Mutating an antibody against a lipocalin-like protein

The target is a lipocalin-like domain-containing protein from Alphaproteobacteria: MTRRASGLAKAFQGRWRIVEMDLWDNDYLDLLEPAYITFAGEHDGRFVFGAVQGSLDVRYGSRDGSACAEFSWEGLNDADPACGRGWVMLGTAGRLVGHIFIHNSDDSGFVAEPD

The starting antibody Fv, with heavy (H:) and light (L:) chains each numbered sequentially and target residues left unprefixed, is: VH: QVQLQESGAELVRPGASVKLSCKASGYTSTRAVMNWVKQRPGQGLEWIGNIFPSDDKINYNQKFKDKATLTVDKSSNTAYIQLSSPTSEDSAVYYCTRDEYTITYWGQGTTLTVSA VL: DIQLTQSPALMSASPGEKVTMTCSASSSITRVYWYQQKPRSSPKPWIYLASFLTSGVPARFSGSGSGTSYSLTISSMEAEDAATYYCQQIRLLIATFGGGTKLELK

Folding the sequences together gives this model.
């Protein structure tokens, strides 16, 4: 991942509603609250989907015509401590497309829209 | 690699509804977004709208809301635009575009001519 | 609704000249794209997110800007750069194109 200035971080800034995941249906996504992922500042963020929630540590870059954010996260899966990694790309249509990995557990693609 | 094949040139009379198609092939994803763009002769590009097949969301440029209807046939990976009550102002090249994640593919364009 | 105004609508440049064209937005935007279109051809993605070159775009091209003012610059004009350039913005899943700047070889 090529390190880029805070301009790439600005493209991801804000709150994004997770509207679809590969592994879980929509009834699960909004279990605790409407599923979302946020990006803030140069390295921060948070997500919630289903019973999973995490705080992000983000690094921004670009790959051949696309802006990319890669992250690690830590938080909870239900009541249990959990952590993992993931990535997102910002498409020309204005959606996020990405993937979240739960350490030693499930992983899923996701799509998010501006909220 | 994704290829977009748009339908052939059309000549229609005013008021006769017309439906243009855009078939995607190659290495396509289920999350791609299809767009339509209008360009009149010697003029600029106008975004008409998009359709998100994964959740059936459709967004329109307000200018085209009562003119264009966007649909998709997921089984054939084909997007459509239907133009209602065409007039000479609808004579243009119509491009379909497909956003595969961060790469935008453009079709070759379909020329629509609405006879006077 | 966001409106994009490109200027100039038409310009000429000799080989080697520096070229700058602008795209102004009616309100602040962040997702700005540029396309190059040659006669009888589909537009080609050229610059994404205001400043990043699409694969295959010559290094003499650059993009810059923020807020309501964005520009595309060619550091040294080449004959093959003669084309029409469009800016585009995307906000809340809605896209808008600018009117275009036609760049001719002098």
């Amino acid at each position: 991942m090529t390190r880029r200035a805070s301009g790439l971080a600005k493209a991801f800034q804000g709150r994004w509603r997770i509207v679809e995941m590969d592994l879980w249906d929509n009834d699960y996504l909004d279990l605790l609250e409407p599923a979302y992922i946020t990006f803030a500042g140069e390295h921060d963020g948070r997500f919630v989907f289903g019973a999973v929630q995490g705080s992000l540590d983000v690094r921004y870059g670009s790959r051949d015509g696309s802006a990319c954010a890669e992250f690690s996260w830590e938080g909870l899966n239900d009541a249990d401590p959990a952590c993992g990694r993931g990535w997102v790309m910002l498409g020309t249509a204005g959606r996020l497309v990405g993937h979240i990995f739960i350490h030693n557990s499930d992983d899923s693609g996701f799509v998010a829209e501006p909220d | 690699q994704v290829q977009l094949q748009e339908s052939g040139a059309e000549l229609v009379r005013p008021g006769a509804s017309v439906k243009l198609s855009c078939k995607a092939s190659g290495y396509t994803s289920t999350r791609a977004v299809m767009n339509w763009v209008k360009q009149r002769p010697g003029q600029g590009l106008e975004w008409i709208g998009n359709i998100f097949p994964s959740d059936d969301k459709i967004n329109y440029n307000q200018k085209f809301k009562d003119k264009a209807t966007l649909t998709v046939d997921k089984s054939s990976n084909t997007a459509y635009i239907q133009l209602s009550s065409p007039t000479s102002e609808d004579s243009a090249v119509y491009y379909c575009t497909r956003d595969e994640y961060t790469i935008t593919y453009w079709g070759q364009g379909t020329t629509l001519t609405v006879s006077a | 609704d966001i409106q994009l105004t490109q200027s100039p609508a038409l310009m000429s440049a000799s080989p080697g000249e520096k070229v700058t064209m602008t795209c102004s937005a009616s309100s602040s935007i962040t997702r700005v794209y540029w396309y190059q279109q040659k006669p009888r051809s589909s537009p080609k993605p050229w610059i994404y997110l205001a400043s990043f070159l699409t694969s295959g775009v010559p290094a003499r091209f650059s993009g810059s800007g923020s807020g309501t003012s964005y520009s595309l610059t060619i550091s040294s004009m080449e004959a093959e750069d003669a084309a029409t350039y469009y800016c585009q913005q995307i906000r809340l899943l809605i896209a808008t194109f600018g009117g275009g700047t036609k760049l001719e070889l002098k």

None of these binders has been made or tested, and every structure and binding effect is a prediction.

We begin with glycine in place of H:Arg31 and tyrosine in place of H:Phe52. This design is expected to reduce affinity sharply. In the parent, the starting antibody, the arginine in CDR-H1 forms a salt bridge with Asp22 and rests on Val111, while the phenylalanine in CDR-H2 lies against Ala93 and Arg95. Glycine can supply neither arginine contact, but with no reliable model of the new complex, we cannot apportion blame.

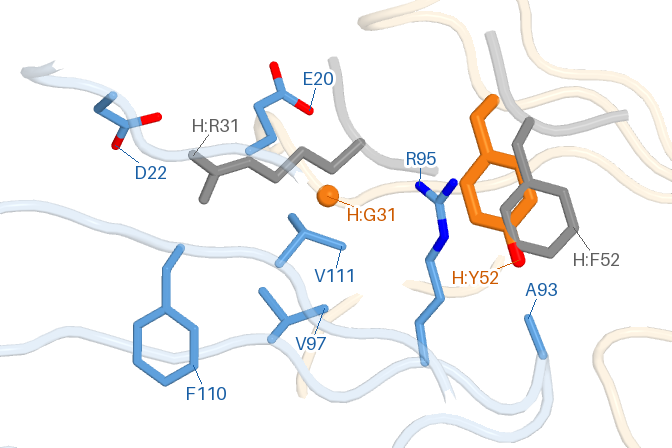
Glycine for H:Arg31 and tyrosine for H:Phe52 near Asp22, Ala93 and Arg95, with old side chains gray, new ones orange and target residues blue. Each close-up shows one of several predicted models, with close polar atoms joined by dashes; only those that persist from model to model count as bonds in the text.

Next come serine in place of H:Thr102 and asparagine in place of L:Leu93, and a large loss of affinity is expected. The threonine, in CDR-H3, hydrogen-bonds to Ser66 and touches Met89; the leucine, in CDR-L3, covers Gly94 and Pro114. No convincing pose emerges, perhaps because both mutations remove nonpolar surface.

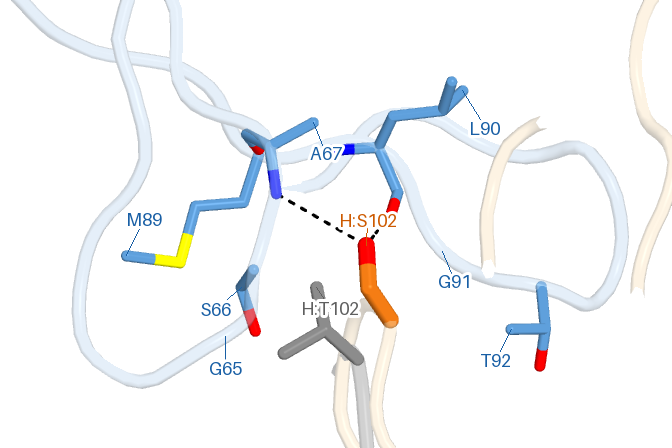
Serine for H:Thr102, with Ser66 and Met89.

Arginine in place of L:Phe52, together with threonine in place of L:Ile90, is expected to reduce affinity greatly. The original residues, in CDR-L2 and CDR-L3, make hydrophobic contacts with Leu8 and Ala93 respectively. Polar replacements plausibly suit those partners poorly, although the model cannot place this variant with confidence.

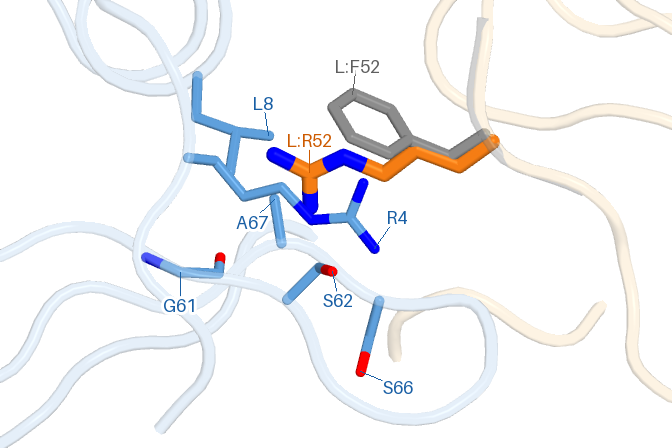
Arginine for L:Phe52, laid onto the parent's pose, with Leu8, Ser62 and Ala67.

Now take leucine in place of H:Thr102 and glycine in place of L:Leu92. The pair is expected to enhance affinity. H:Leu102 gives up the hydrogen bond to Ser66 and sits against both Met89 and Val97, nonpolar strand residues that suit a greasy side chain. Position L:92 only grazes the target before and after. Better hydrophobic packing may outweigh the lost hydrogen bonds, including two to Thr92, though the glycine could also contribute. This design becomes the parent.

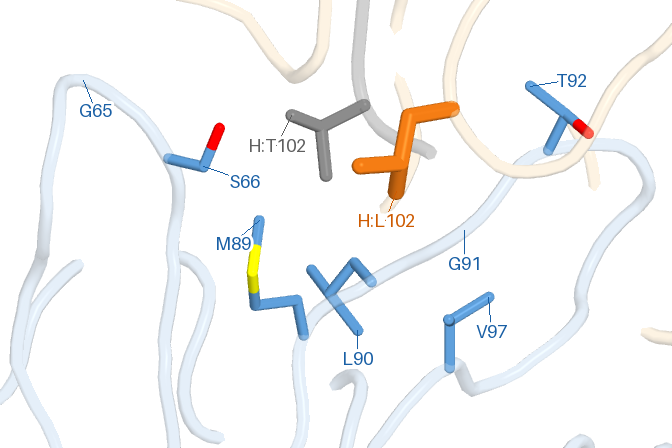
Leucine for H:Thr102, with Ser66, Met89 and Val97.

With tyrosine in place of H:Val33, asparagine in place of H:Glu100 and leucine in place of L:Arg31, we expect affinity to fall steeply. In the parent, the valine touches Ala93, the glutamate's backbone bonds to Thr92 and Arg95, and the arginine, in CDR-L1, bonds to the backbone of Gly91 and Arg95. Tyrosine may be too bulky beside Ala93, but there is no trustworthy pose to check.

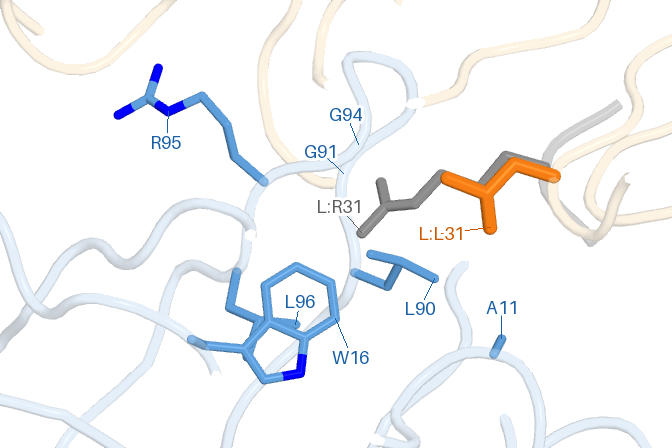
Leucine for L:Arg31, with Leu90, Gly91, Gly94 and Arg95.

We then put aspartate in place of H:Tyr101, leucine in place of L:Arg31 and methionine in place of L:Val32. This combination is expected to enhance affinity greatly. H:Asp101 keeps the tyrosine's backbone bonds to Thr92 and its contact with Val97, loses Val111, and adds a salt bridge to Arg95. L:Leu31 sheds the arginine's hydrogen bonds but still lies on Leu90 and Gly94, and position L:32 has no lasting contact either way.

Adding a negative charge and removing a positive one near Arg95 is a plausible explanation, though no mutation is isolated. The leucine, also present in the previous design, is evidently acceptable in this company. All three mutations go into the parent.

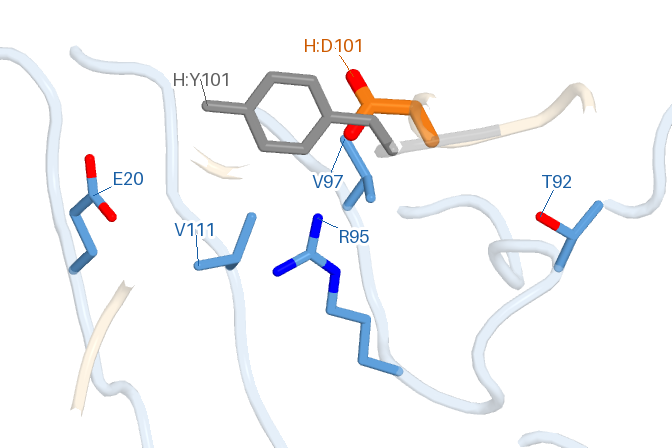
Aspartate for H:Tyr101, with Thr92, Arg95 and Val97.

Consider tyrosine in place of H:Arg31, lysine in place of H:Asp55 and glycine in place of H:Asp99. Expected affinity drops a long way. Lysine might seem a good partner for Glu113, which lies near H:Asp55. But the design also removes the salt bridge to Asp22 and the side chain with which H:Asp99 holds Thr92 and Ala93, and its binding mode is unresolved.

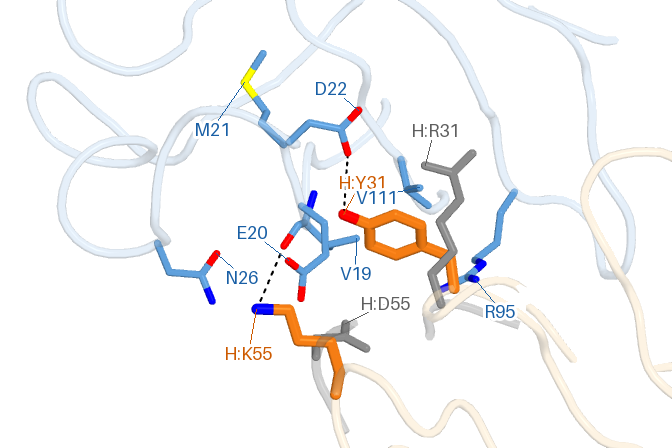
Tyrosine for H:Arg31 and lysine for H:Asp55, with Val19, Asp22 and Arg95.

Tyrosine in place of H:Ala32, serine in place of H:Asp55 and arginine in place of L:Gly92 are together expected to reduce affinity substantially. The serine turns a like-charge encounter with Glu113 into a hydrogen bond, the arginine reaches the backbone of Asp115, and the tyrosine, like the alanine, only brushes Arg95. However, H:Asp101 loses its salt bridge and a bond to Thr92, which may cost more than those gains repay.

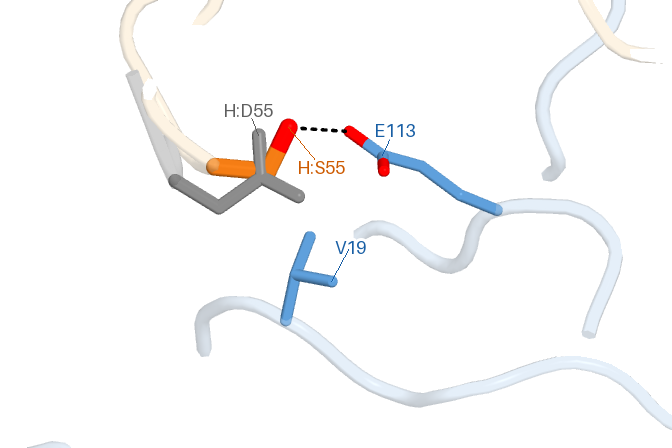
Serine for H:Asp55, with Val19 and Glu113.

Another design has glutamine in place of H:Val33, glutamate in place of H:Phe52 and isoleucine in place of H:Asp99. It is expected to reduce affinity severely. All three original residues touch Ala93 on the target's loop. Two nonpolar contacts turn polar, and isoleucine cannot offer the aspartate's side-chain hydrogen bond to Thr92. These are only likely costs, since the complex cannot be modelled confidently.

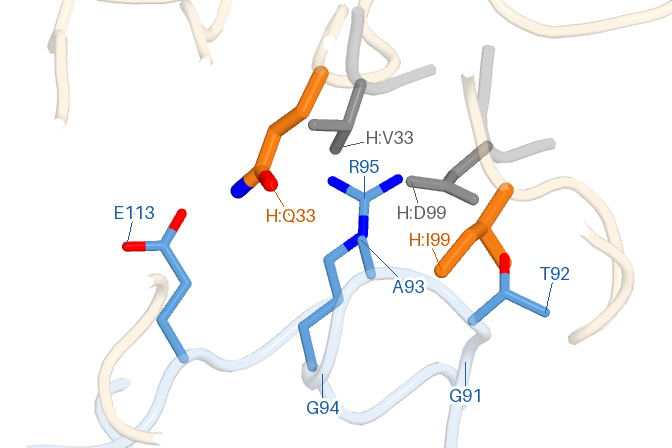
Isoleucine for H:Asp99 and glutamine for H:Val33, laid onto the parent's pose, with Thr92, Ala93 and Arg95.

What about leucine in place of H:Val33, arginine in place of H:Asp55 and valine in place of H:Asp101? We expect this to reduce affinity. The arginine does form a salt bridge with Glu113. The valine keeps the backbone bonds to Thr92 but cannot pair with the charge of Arg95, a role H:Asp99 takes over. Both H:Leu33 and H:Phe52 lose close contact with Ala93, so looser packing on the loop may be the cost.

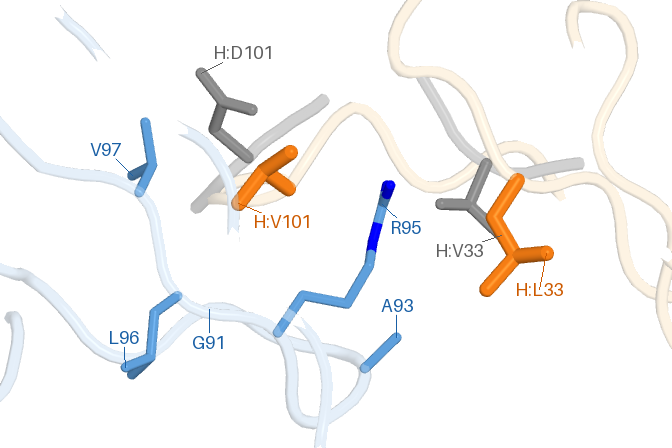
Valine for H:Asp101 and leucine for H:Val33, with Ala93, Arg95 and Val97.

Leucine in place of H:Arg31, with aspartate in place of H:Ala32, is expected to reduce affinity. The pose shifts: where the arginine paired with Asp22, the leucine lies over Met89, Leu90, Gly91 and Val97. The aspartate finds no stable partner, and H:Ser54 loses its hydrogen bond to Glu20. The arginine may help hold the original orientation.

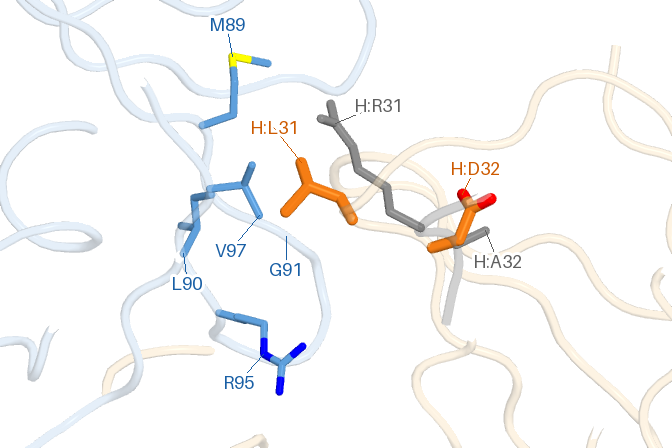
Leucine for H:Arg31 and aspartate for H:Ala32, with the parent laid onto the new pose, near Met89, Leu90 and Val97.

We turn to glutamine in place of H:Ala32, glutamate in place of H:Asp55 and valine in place of L:Thr30. The expected reduction in affinity is large. Yet each residue does much what its predecessor did: the glutamine skims Arg95, the glutamate touches Val19 near Glu113, and the valine rests on Ala11. H:Phe52 slips off Ala93, but the contacts do not explain so big a loss.

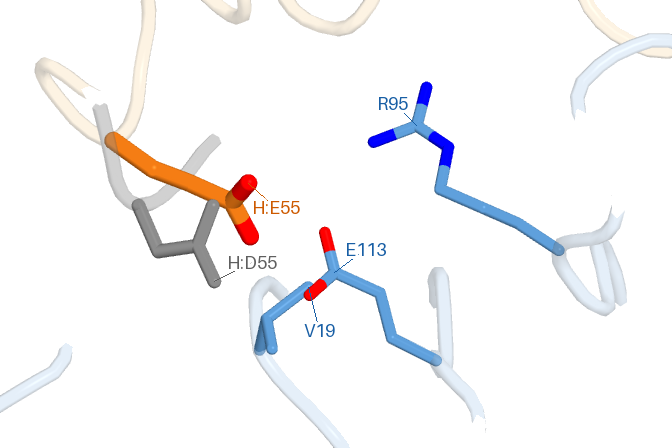
Glutamate for H:Asp55, with Val19, Arg95 and Glu113.

Pairing tyrosine in place of H:Phe52 with valine in place of L:Leu93 is expected to reduce affinity strongly. The tyrosine gains a hydrogen bond to the backbone of Ala93. The shorter valine, however, loses the leucine's hold on Glu113 and Pro114, and H:Ser54 lets go of Glu20. Those losses may outweigh the new bond.

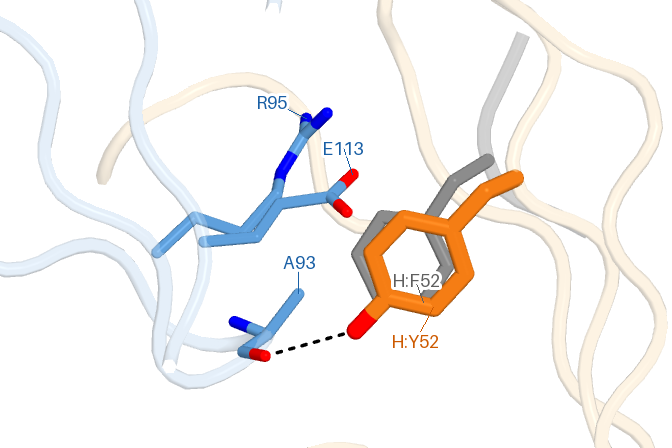
Tyrosine for H:Phe52, with Ala93, Arg95 and Glu113.

For valine in place of H:Ala32 and phenylalanine in place of L:Leu49, the expectation is much lower affinity. The valine hardly meets Arg95, while the ring in CDR-L2 keeps the contact with Leu90 and adds Ala67. Across the interface, H:Phe52 leaves Ala93 and the hydrogen bond to Glu20 disappears, suggesting that added bulk unsettles the fit.

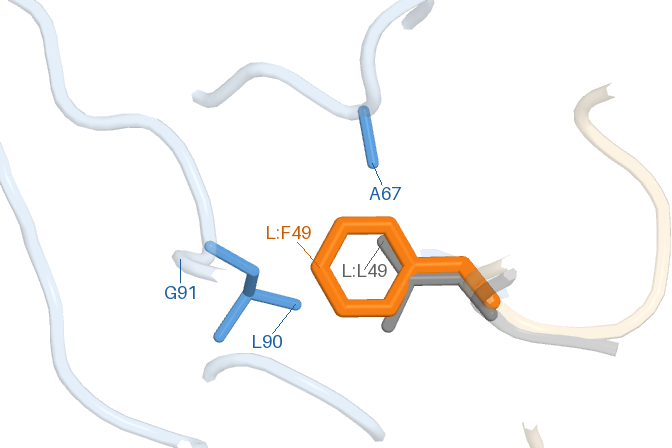
Phenylalanine for L:Leu49, with Ala67, Leu90 and Gly91.

Phenylalanine in place of L:Leu49 returns, now with serine in place of H:Ile103, and is expected to reduce affinity. The ring again reaches Ala67 and Leu90, and position H:103 remains at the fringe of Thr92. Nearby, H:Asp99 loses its hydrogen bond to Thr92 and H:Asp101 its salt bridge. The isoleucine may support the shape of CDR-H3, though the phenylalanine is also suspect.

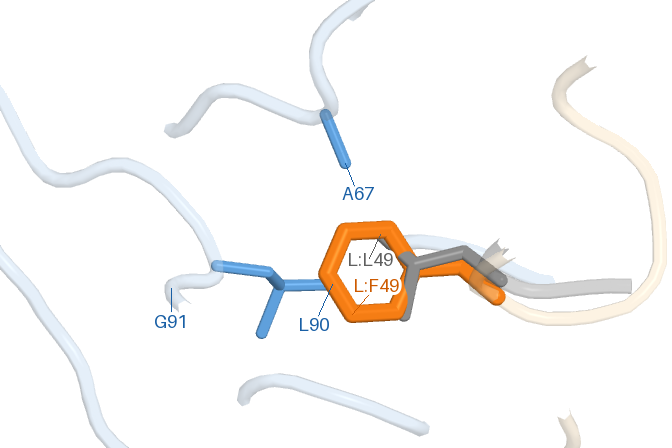
Phenylalanine for L:Leu49 alongside Ala67 and Leu90.

Here is methionine in place of H:Phe52, with asparagine in place of the framework residue L:Tyr48. Together they are expected to enhance affinity. The flexible methionine lies against Glu113, whereas the ring covered Ala93 and Arg95. The asparagine gives up hydrogen bonds to Gly65 and Ser66 and scarcely reaches Thr92, which L:Tyr33 now touches. H:Lys57 also loses its salt bridge to Glu113. Smaller side chains may let the loop settle in, but the contacts offer no clear explanation. This is our new parent.

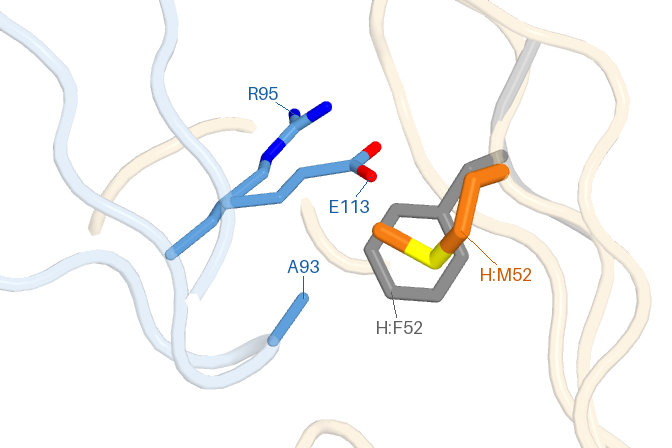
Methionine for H:Phe52, with Ala93, Arg95 and Glu113.

Phenylalanine in place of L:Leu31 and isoleucine in place of L:Leu93 are expected to reduce affinity considerably. The ring adds Trp16 to the existing contacts with Leu90 and Gly94. Isoleucine, like valine earlier, fails to stay on Glu113 and Pro114, hinting that branching close to the backbone fits badly here. H:Ser54 also switches from Glu20 to Glu113.

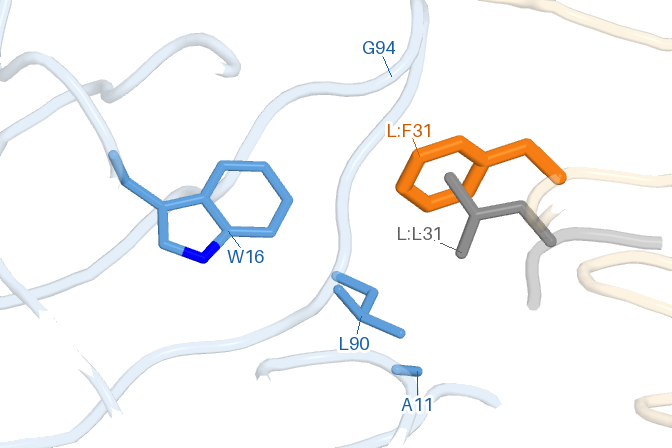
Phenylalanine for L:Leu31, with Trp16, Leu90 and Gly94.

With threonine in place of L:Asn48 and tryptophan in place of L:Leu49, affinity is expected to fall markedly. The threonine loses even the faint contact with Thr92. The tryptophan spreads from Leu90 to Ala11 and Gly91, bonding to the latter's backbone, while H:Ser54 leaves Glu20. As with phenylalanine, a larger residue here gains local contacts but may displace the rest of the antibody.

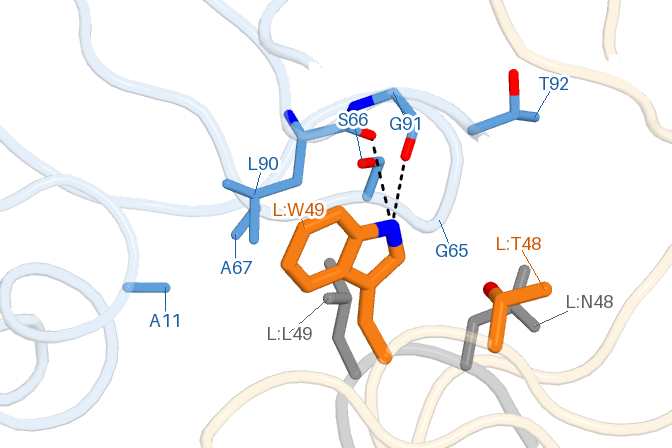
Tryptophan for L:Leu49 and threonine for L:Asn48, with Ala11, Leu90, Gly91 and Thr92.

The best design therefore carries H:Met52, H:Asp101, H:Leu102, L:Leu31, L:Met32, L:Asn48 and L:Gly92. Its interface is modelled with confidence, and its expected affinity is far above that of the starting antibody. Its sequence is: VH: QVQLQESGAELVRPGASVKLSCKASGYTSTRAVMNWVKQRPGQGLEWIGNIMPSDDKINYNQKFKDKATLTVDKSSNTAYIQLSSPTSEDSAVYYCTRDEDLITYWGQGTTLTVSA VL: DIQLTQSPALMSASPGEKVTMTCSASSSITLMYWYQQKPRSSPKPWINLASFLTSGVPARFSGSGSGTSYSLTISSMEAEDAATYYCQQIRGLIATFGGGTKLELK

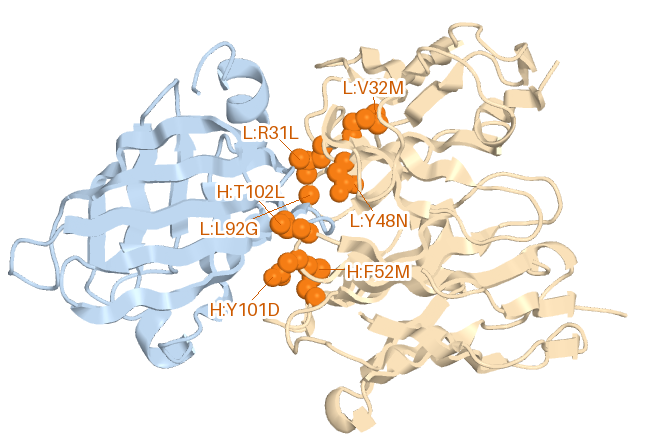
The final complex, with the target pale blue, the binder pale orange and the side chains that differ from the start as orange spheres.

So what does this target want? The predictions favor a close hold on the stretch from Met89 to Val97. Thr92 takes hydrogen bonds from H:Asp99, H:Thr104 and the backbone of H:101, and Arg95 pairs with an acidic side chain at H:101. Around this polar center, they favor moderately sized nonpolar residues: H:Leu102 on Met89, L:Leu31 and L:Leu49 on Leu90, and H:Val33 and L:Ile90 on Ala93. Toward the edges, they favor keeping H:Arg31 by Val111, H:Ser54 on Glu20, L:Phe52 on Leu8 and L:Leu93 on Pro114, with flexible methionine at H:52.

The predictions disfavor designs with larger residues at H:32, H:33 or L:49, or with valine, isoleucine or asparagine at L:93. No design replacing H:Asp55 improves on its parent, even when it relieves the like-charge contact with Glu113. Because mutations always come in groups, these preferences are inferences, but they suggest judging each new contact by what the rest of the interface gives up for it.